# Exploring a nanobody interface with a GIY-YIG nuclease family protein

Our target was a GIY-YIG nuclease family protein from Bacillota.

Target sequence: MKFYRYLYVGDTVRNPGRVKWKLKHHAGVQVYVITLAPSPDQLEIFHSAYLKQKFYRYHPPIVVGIAASHNEAVEIVIKMTQECLKTLGNCDLKEFLKRKANKR

Starting nanobody, numbered sequentially along the chain: EVQLVESGGGLVQPGRSLTLSCAASGSPLSSYVAGWYRQAPGKQRELVAAIFITTIRYADSVKGRFTISRDNAKNSIYLQMNSLRPEDTALYYCARQTPLSPGYNYWGQGTQVTVSS

In silico complex, binder last:
């Protein structure tokens, strides 16, 4: 499991460093993750319990955000999309996140 | 099925105004990034204006002359084009985009705007 350099963290997530550690070590934290999807130009939102599935063992996700609820995860994606529109003029969040990670 | 239908294009003289309309059917535009793109002959399709929630983006070449708006009740977006120039001549497309599954990206068939004396 990899984390985006500038991880988006929901305002209601307590102790984000501890949550990130628990996600890395499969220590049973209950949060929603926002990940890069397998298909082009899309993200996924799912509960951290799904990270125990075999698929994610062989295809470890890149986590770009964490949230305490599904609604908070959606709010993060909304914010990302507004930022992407302002900077790129489109909805390609993967390209937006890539360029953001490459800025100094 | 989502359909996007543009209207309002035409032939106009430089300095005049046009309003483009895009009506959507099937699903609400308000949940998506909606916008106007244009393509002149021999050029790549480029952003003109887009709107998502309260965020609006214009291409630099149209700032101050064009205004995008959205009417959620009519499930439509509009492009008010003032002070038209010959370089605004293009086929104008309405588009709807989403970064999340299971959303779909959709494009209209386009409406021609020609700015000429």
């Amino acid at each position: 499991m990899k984390f985006y350099r500038y991880l988006y963290v929901g305002d209601t997530v307590r102790n984000p460093g501890r949550v990130k550690w628990k996600l890395k070590h499969h220590a049973g934290v209950q949060v929603y993750v926002i990940t890069l999807a397998p298909s082009p130009d899309q993200l996924e939102i799912f509960h951290s319990a799904y990270l125990k599935q075999k698929f994610y063992r062989y295809h470890p996700p890149i986590v770009v955000g964490i949230a305490a609820s599904h609604n908070e995860a959606v709010e993060i994606v909304i914010k990302m999309t507004q930022e992407c529109l302002k900077t790129l003029g489109n909805c390609d969040l993967k390209e937006f996140l890539k360029r953001k990670a490459n800025k100094r | 099925e989502v359909q996007l239908v543009e209207s309002g294009g035409g032939l106009v003289q430089p300095g005049r105004s046009l309003t483009l309309s895009c009506a959507a059917s099937g699903s609400p535009l308000s949940s998506y990034v909606a916008g106007w793109y244009r393509q002149a002959p021999g050029k790549q399709r480029e952003l003109v204006a887009a709107i998502f929630i309260t965020t609006i983006r214009y291409a630099d070449s149209v700032k101050g002359r064009f205004t995008i708006s959205r009417d959620n009740a009519k499930n439509s977006i509009y492009l008010q084009m003032n002070s038209l120039r010959p370089e605004d001549t293009a086929l104008y497309y309405c588009a709807r985009q989403t970064p999340l599954s299971p959303g779909y990206n959709y494009w209209g068939q386009g409406t021609q705007v020609t700015v000429s004396s």

All structures and outcomes here were computed rather than measured, and real binding may differ.

## 1. Phe52Arg

We began in the binder's CDR2 with Phe52Arg, which was predicted to impair binding. The phenyl ring had rested on the target's helical residues Ile78, Thr81 and Gln82. With arginine there was no reliable pose, perhaps because a flexible, charged chain suited that partly nonpolar patch poorly.

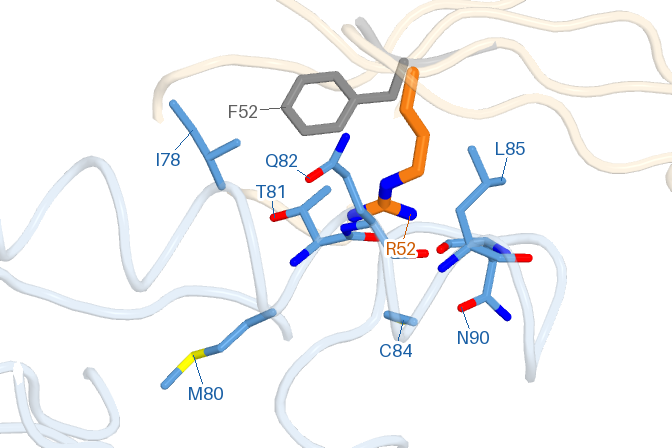
Phe52Arg overlaid on the earlier pose, with the old side chain gray, the new one orange and target residues, including Ile78, Thr81 and Gln82, blue. Each close-up shows one of several predicted models, with close polar atoms joined by dashes; some don't hold up in repeat predictions, and the text doesn't count them.

## 2. Phe52Thr, Ile53Leu and Leu100Tyr

Together, Phe52Thr, Ile53Leu and Leu100Tyr scored below the running best, still the starting design. Alongside Phe52, Ile53 had touched target Ile78, while Leu100 in CDR3 had met target Leu43 and Val77. The variant could not be placed confidently, and we could not single out one edit.

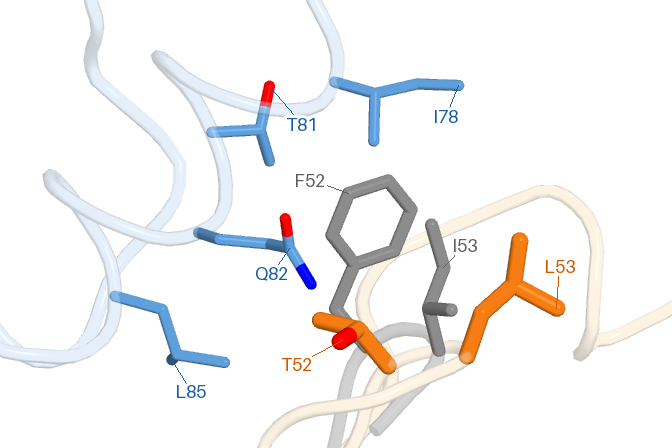
Phe52Thr and Ile53Leu overlaid on the earlier pose, beside target Ile78, Thr81, Gln82 and Leu85.

## 3. Thr54Asp

Thr54Asp, in CDR2, left predicted affinity about the same. Threonine had only grazed target Gln82, whereas aspartate formed a hydrogen bond to it. Why no gain? Possibly the cost of stripping water from a carboxylate offset the bond. The running best stayed.

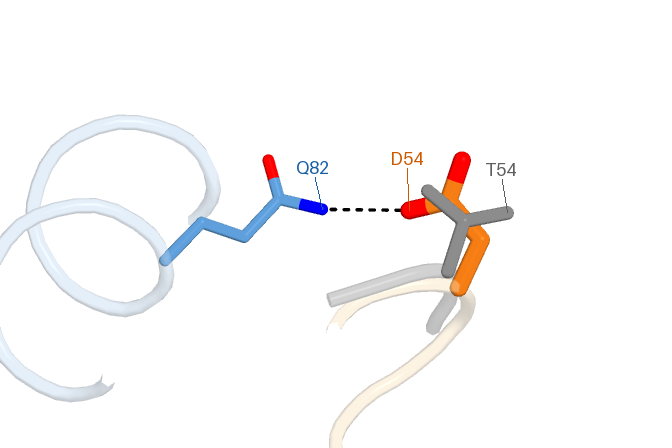
Thr54Asp beside target Gln82.

## 4. Ile51Val, Thr55Tyr and Ser101Thr

With Ile51Val, Thr55Tyr and Ser101Thr, predicted binding was weaker. In CDR2, Thr55 had hydrogen-bonded to target Gln82 and nestled against Gln82, Leu85 and Lys86. Ile51 had brushed target Leu85, and Ser101 in CDR3 had no steady partner. Crowding by tyrosine was plausible, but three edits and an uncertain pose left that unproven.

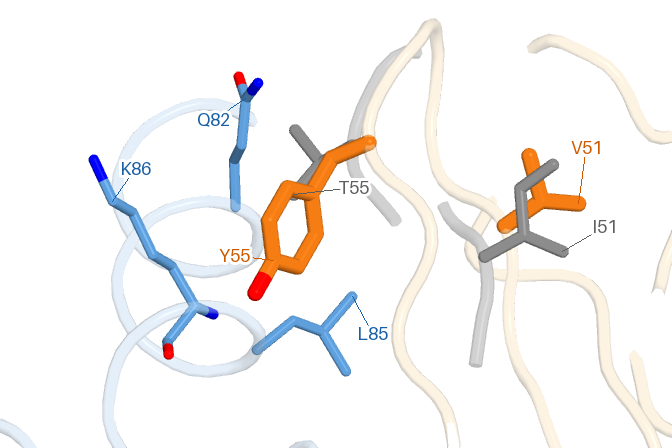
Thr55Tyr and Ile51Val with target Gln82, Leu85 and Lys86.

## 5. Gly103Ile

Gly103Ile, in CDR3, was predicted to diminish binding. Glycine had made no lasting target contact and the variant had no dependable pose, so contacts offered no explanation. A bulky, branched residue may have restricted the loop's shape.

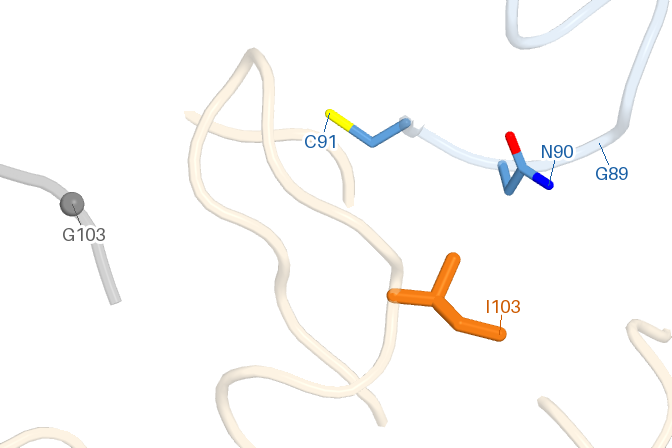
Gly103Ile overlaid on the earlier pose, with target Gly89, Asn90 and Cys91.

## 6. Ala50Val

Predicted affinity decreased with Ala50Val. This CDR2 alanine had set its methyl group against target Leu85. You might expect a larger hydrophobic group to help, yet no convincing pose emerged, suggesting there was little spare room.

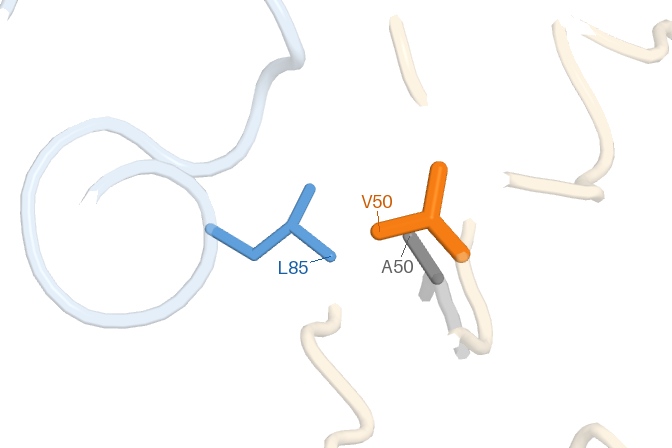
Ala50Val beside target Leu85.

## 7. Ile51Leu

Next door, Ile51Leu scored below the running best. Isoleucine's faint contact with target Leu85 hardly explained this, and the variant's placement was uncertain. Moving the side chain's branch point may have disturbed the support for CDR2.

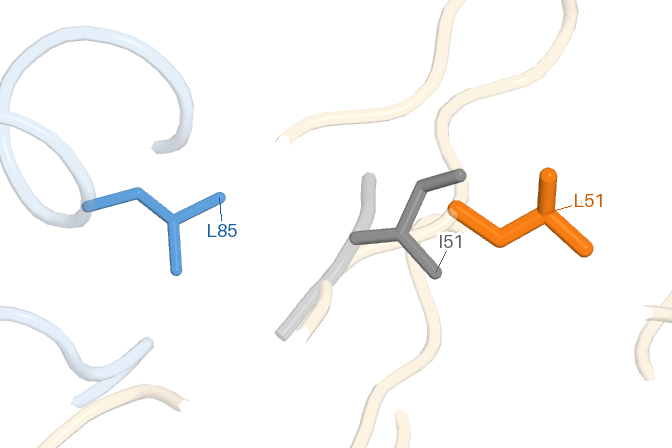
Ile51Leu with target Leu85.

## 8. Leu100Arg

Leu100Arg was predicted to impair binding. Leucine had lain against the target's Leu43, on a strand, and Val77, on a helix. Arginine gave no trustworthy pose, probably because those hydrocarbon side chains offered nothing to compensate its charge.

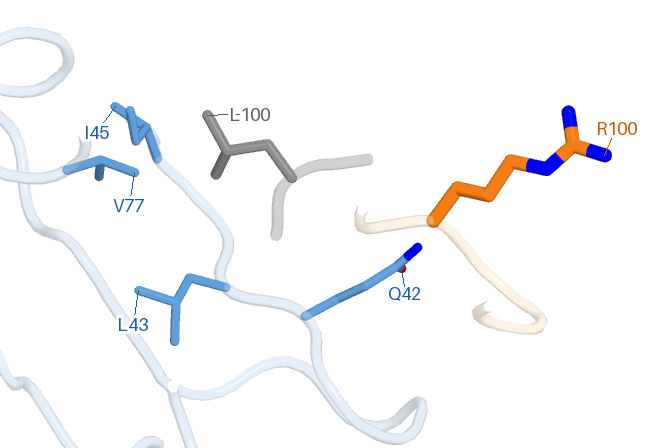
Leu100Arg overlaid on the earlier pose, near target Gln42, Leu43, Ile45 and Val77.

## 9. Ile53Val

Ile53Val was predicted to improve binding, and this variant became the running best. Isoleucine had pressed on target Ile78, while the shorter valine only skimmed Ile78 and Gln82. Reduced contact did not itself explain the gain, though a smaller residue may have let CDR2 settle more comfortably against the helix.

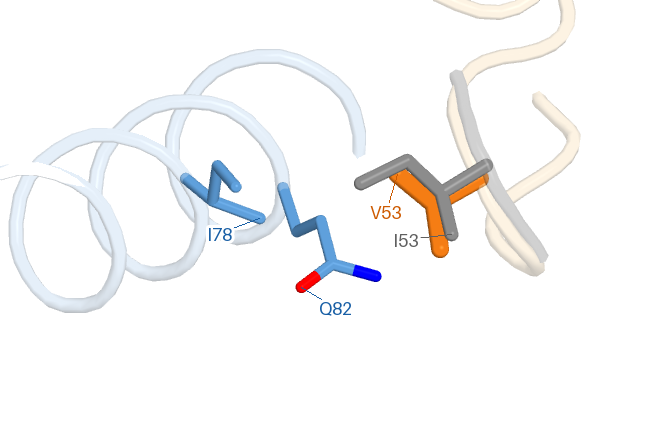
Ile53Val beside target Ile78 and Gln82.

## 10. Thr54Asp, Thr98Phe and Gly103Asp

Added to the Val53 design, Thr54Asp, Thr98Phe and Gly103Asp were predicted to boost binding greatly, and all three were carried forward. Asp54 again turned a glancing contact with target Gln82 into a hydrogen bond. In CDR3, Phe98 only brushed target Cys91, as threonine had, and Asp103 sat near target Asp41, a normally unfavorable pairing of like charges. The binder's Pro99 gained packing on target Cys91 and lost it on Leu93.

These contacts did not readily explain so large a gain, and remember that Thr54Asp alone had been neutral. CDR3 may have adopted a better-fitting shape, but no single edit could take the credit.

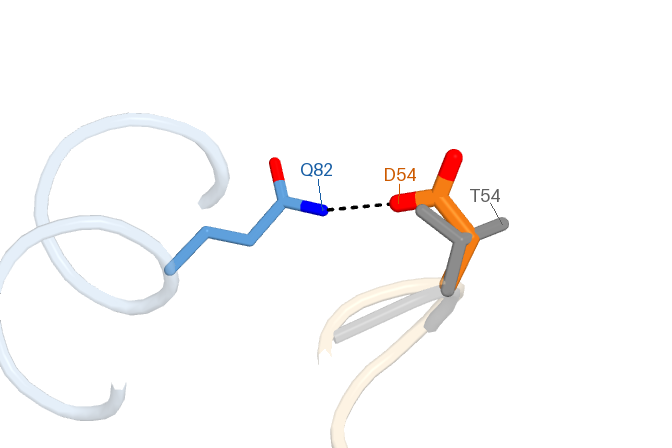
Thr54Asp with target Gln82.

## 11. Asp103Tyr

With Asp103Tyr, predicted binding was far weaker than for the new running best. The edit removed the like charge near target Asp41, yet left no reliable pose. Taken with Gly103Ile, this suggested that the loop tolerated bulky side chains poorly here.

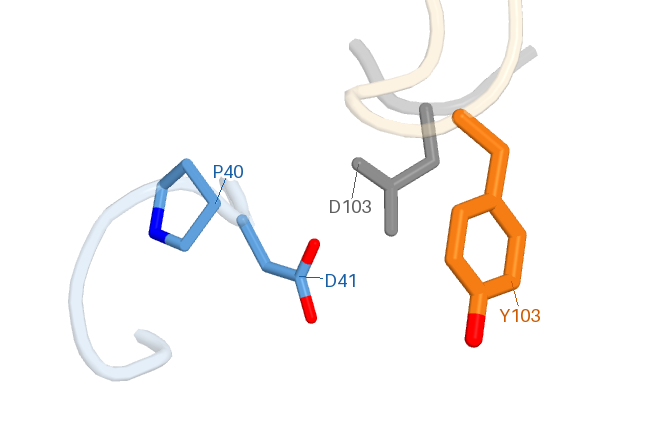
Asp103Tyr overlaid on the earlier pose, near target Pro40 and Asp41.

## 12. Arg57Asn, Leu100Val and Ser101His

The combination of Arg57Asn, Leu100Val and Ser101His scored far below the running best. Arg57 in CDR2 had hydrogen-bonded to the target backbone at Leu85, Lys86 and Thr87 and lain against Leu85 and Gly89. The shorter asparagine reached only Leu85.

Val100 kept target Val77, exchanged Leu43 for Ile45 and lost leucine's backbone hydrogen bond with Gln42. His101 gave up serine's hydrogen bond to target Asp41, instead touching Gln42 and Glu44 and pairing backbones with Leu43. Among other rearrangements, the binder's Val33 left target Leu85, and its Pro102 left target Pro40. Any of the edits could have contributed.

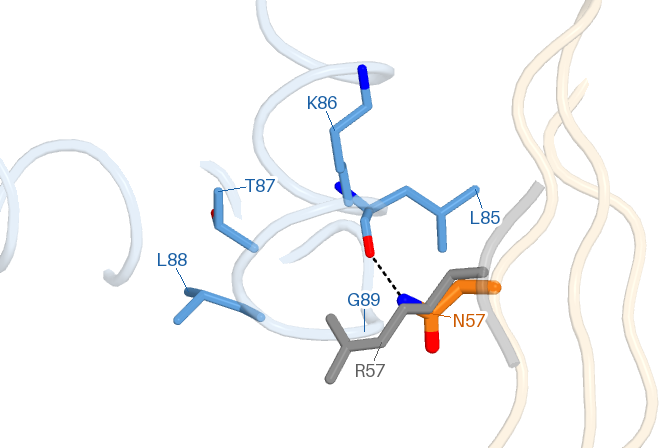
Arg57Asn beside target Leu85 through Gly89.

## 13. Ser101Val

Predicted affinity decreased sharply with Ser101Val. Like histidine, valine lost the hydrogen bond to target Asp41, settled against Gln42 and Glu44, and made a backbone hydrogen bond with Leu43. The binder also lost Leu100's backbone bond to target Gln42, Pro102's contact with Pro40 and Thr55's with Lys86. Serine's small hydroxyl group seemed to hold CDR3 in a favorable alignment.

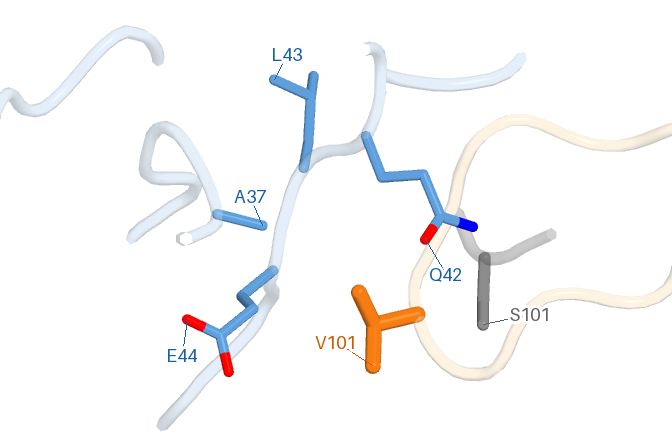
Ser101Val with the old binder overlaid on the new pose, near target Gln42, Leu43 and Glu44.

## 14. Phe98Tyr

Phe98Tyr was predicted to diminish binding severely. Phenylalanine had scarcely reached target Cys91, and tyrosine gave no dependable pose, so target contacts told us little. Perhaps the added hydroxyl upset packing within the binder.

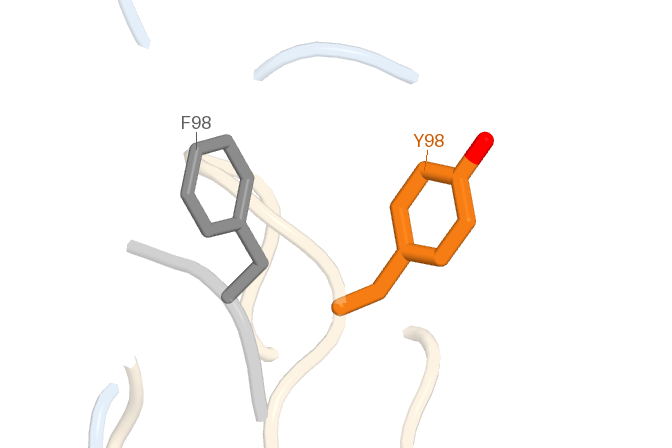
Phe98Tyr, with no target residue close enough to draw.

## 15. Phe52Tyr

Back in CDR2, Phe52Tyr scored far below the running best. The pose shifted, and the ring left target Ile78, Thr81 and Gln82 for His70 and Val74. Ser101 gained packing on target Asp41, while Thr55 lost target Lys86. The original site apparently could not accommodate the extra hydroxyl.

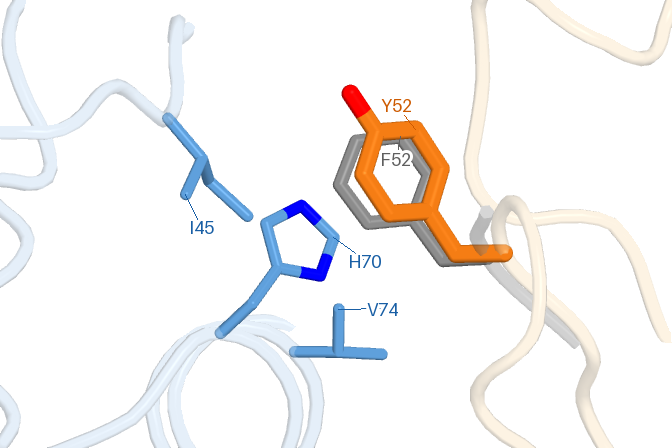
Phe52Tyr with the old binder overlaid on the new pose, near target Ile45, His70 and Val74.

## 16. Phe52Leu

Phe52Leu made predicted binding much weaker. Leucine touched the same target residues, Ile78, Thr81 and Gln82, although Val33 lost target Leu85 and Leu100 gained target Ile45. Keeping the same partners was not enough, possibly because a flat ring covered the helix more snugly than a branched chain.

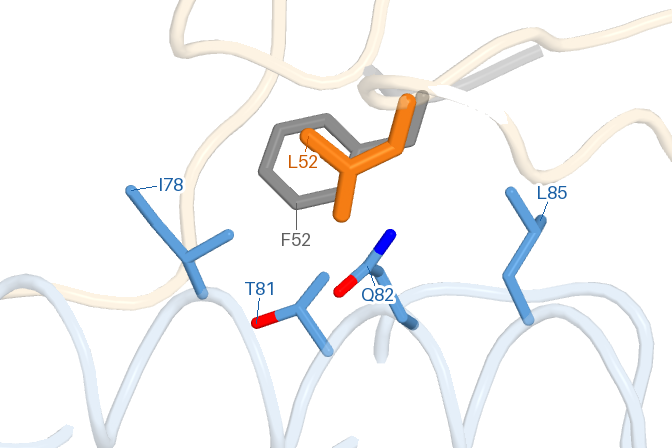
Phe52Leu beside target Ile78, Thr81, Gln82 and Leu85.

## What the predictions favored

The overall best was variant 10, carrying Ile53Val, Thr54Asp, Thr98Phe and Gly103Asp. It scored far above the start and had a confidently predicted interface.

Final sequence: EVQLVESGGGLVQPGRSLTLSCAASGSPLSSYVAGWYRQAPGKQRELVAAIFVDTIRYADSVKGRFTISRDNAKNSIYLQMNSLRPEDTALYYCARQFPLSPDYNYWGQGTQVTVSS

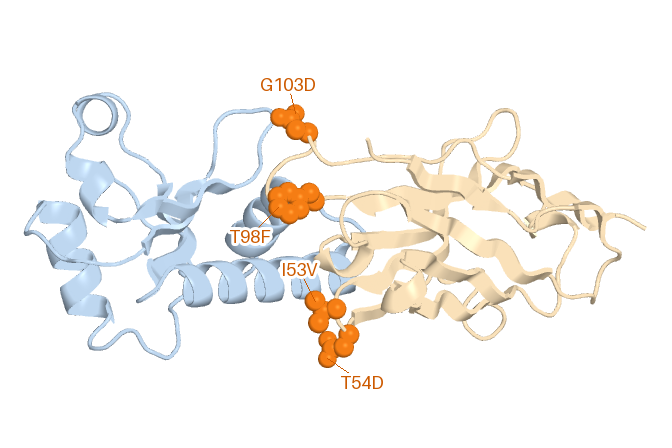
The whole final complex, with the target pale blue, the binder pale orange and side chains that differ from the start as orange spheres.

So what did this target want from a binder? Along its helix, the predictions favored phenylalanine at binder position 52, with a compact valine at 53 and a small alanine at 50, which joined Val33 against target Leu85. Polar partners surrounded that nonpolar core: Asp54 and Thr55 hydrogen-bonded to target Gln82, and the long Arg57 reached the backbone at the helix's end.

In CDR3, they favored hydrophobic Leu100 against target Leu43 and Val77, flanked by Pro99 on target Thr81 and Cys91 and by small, polar Ser101 bonded to target Asp41. Phe98 and Asp103 were each preferred to tyrosine, for reasons the contacts left open.

The predictions argued against arginine at 52 or 100, leucine at 51 or 52, a hydroxyl on either the Phe52 or Phe98 ring, and extra bulk at 50, 101 or 103.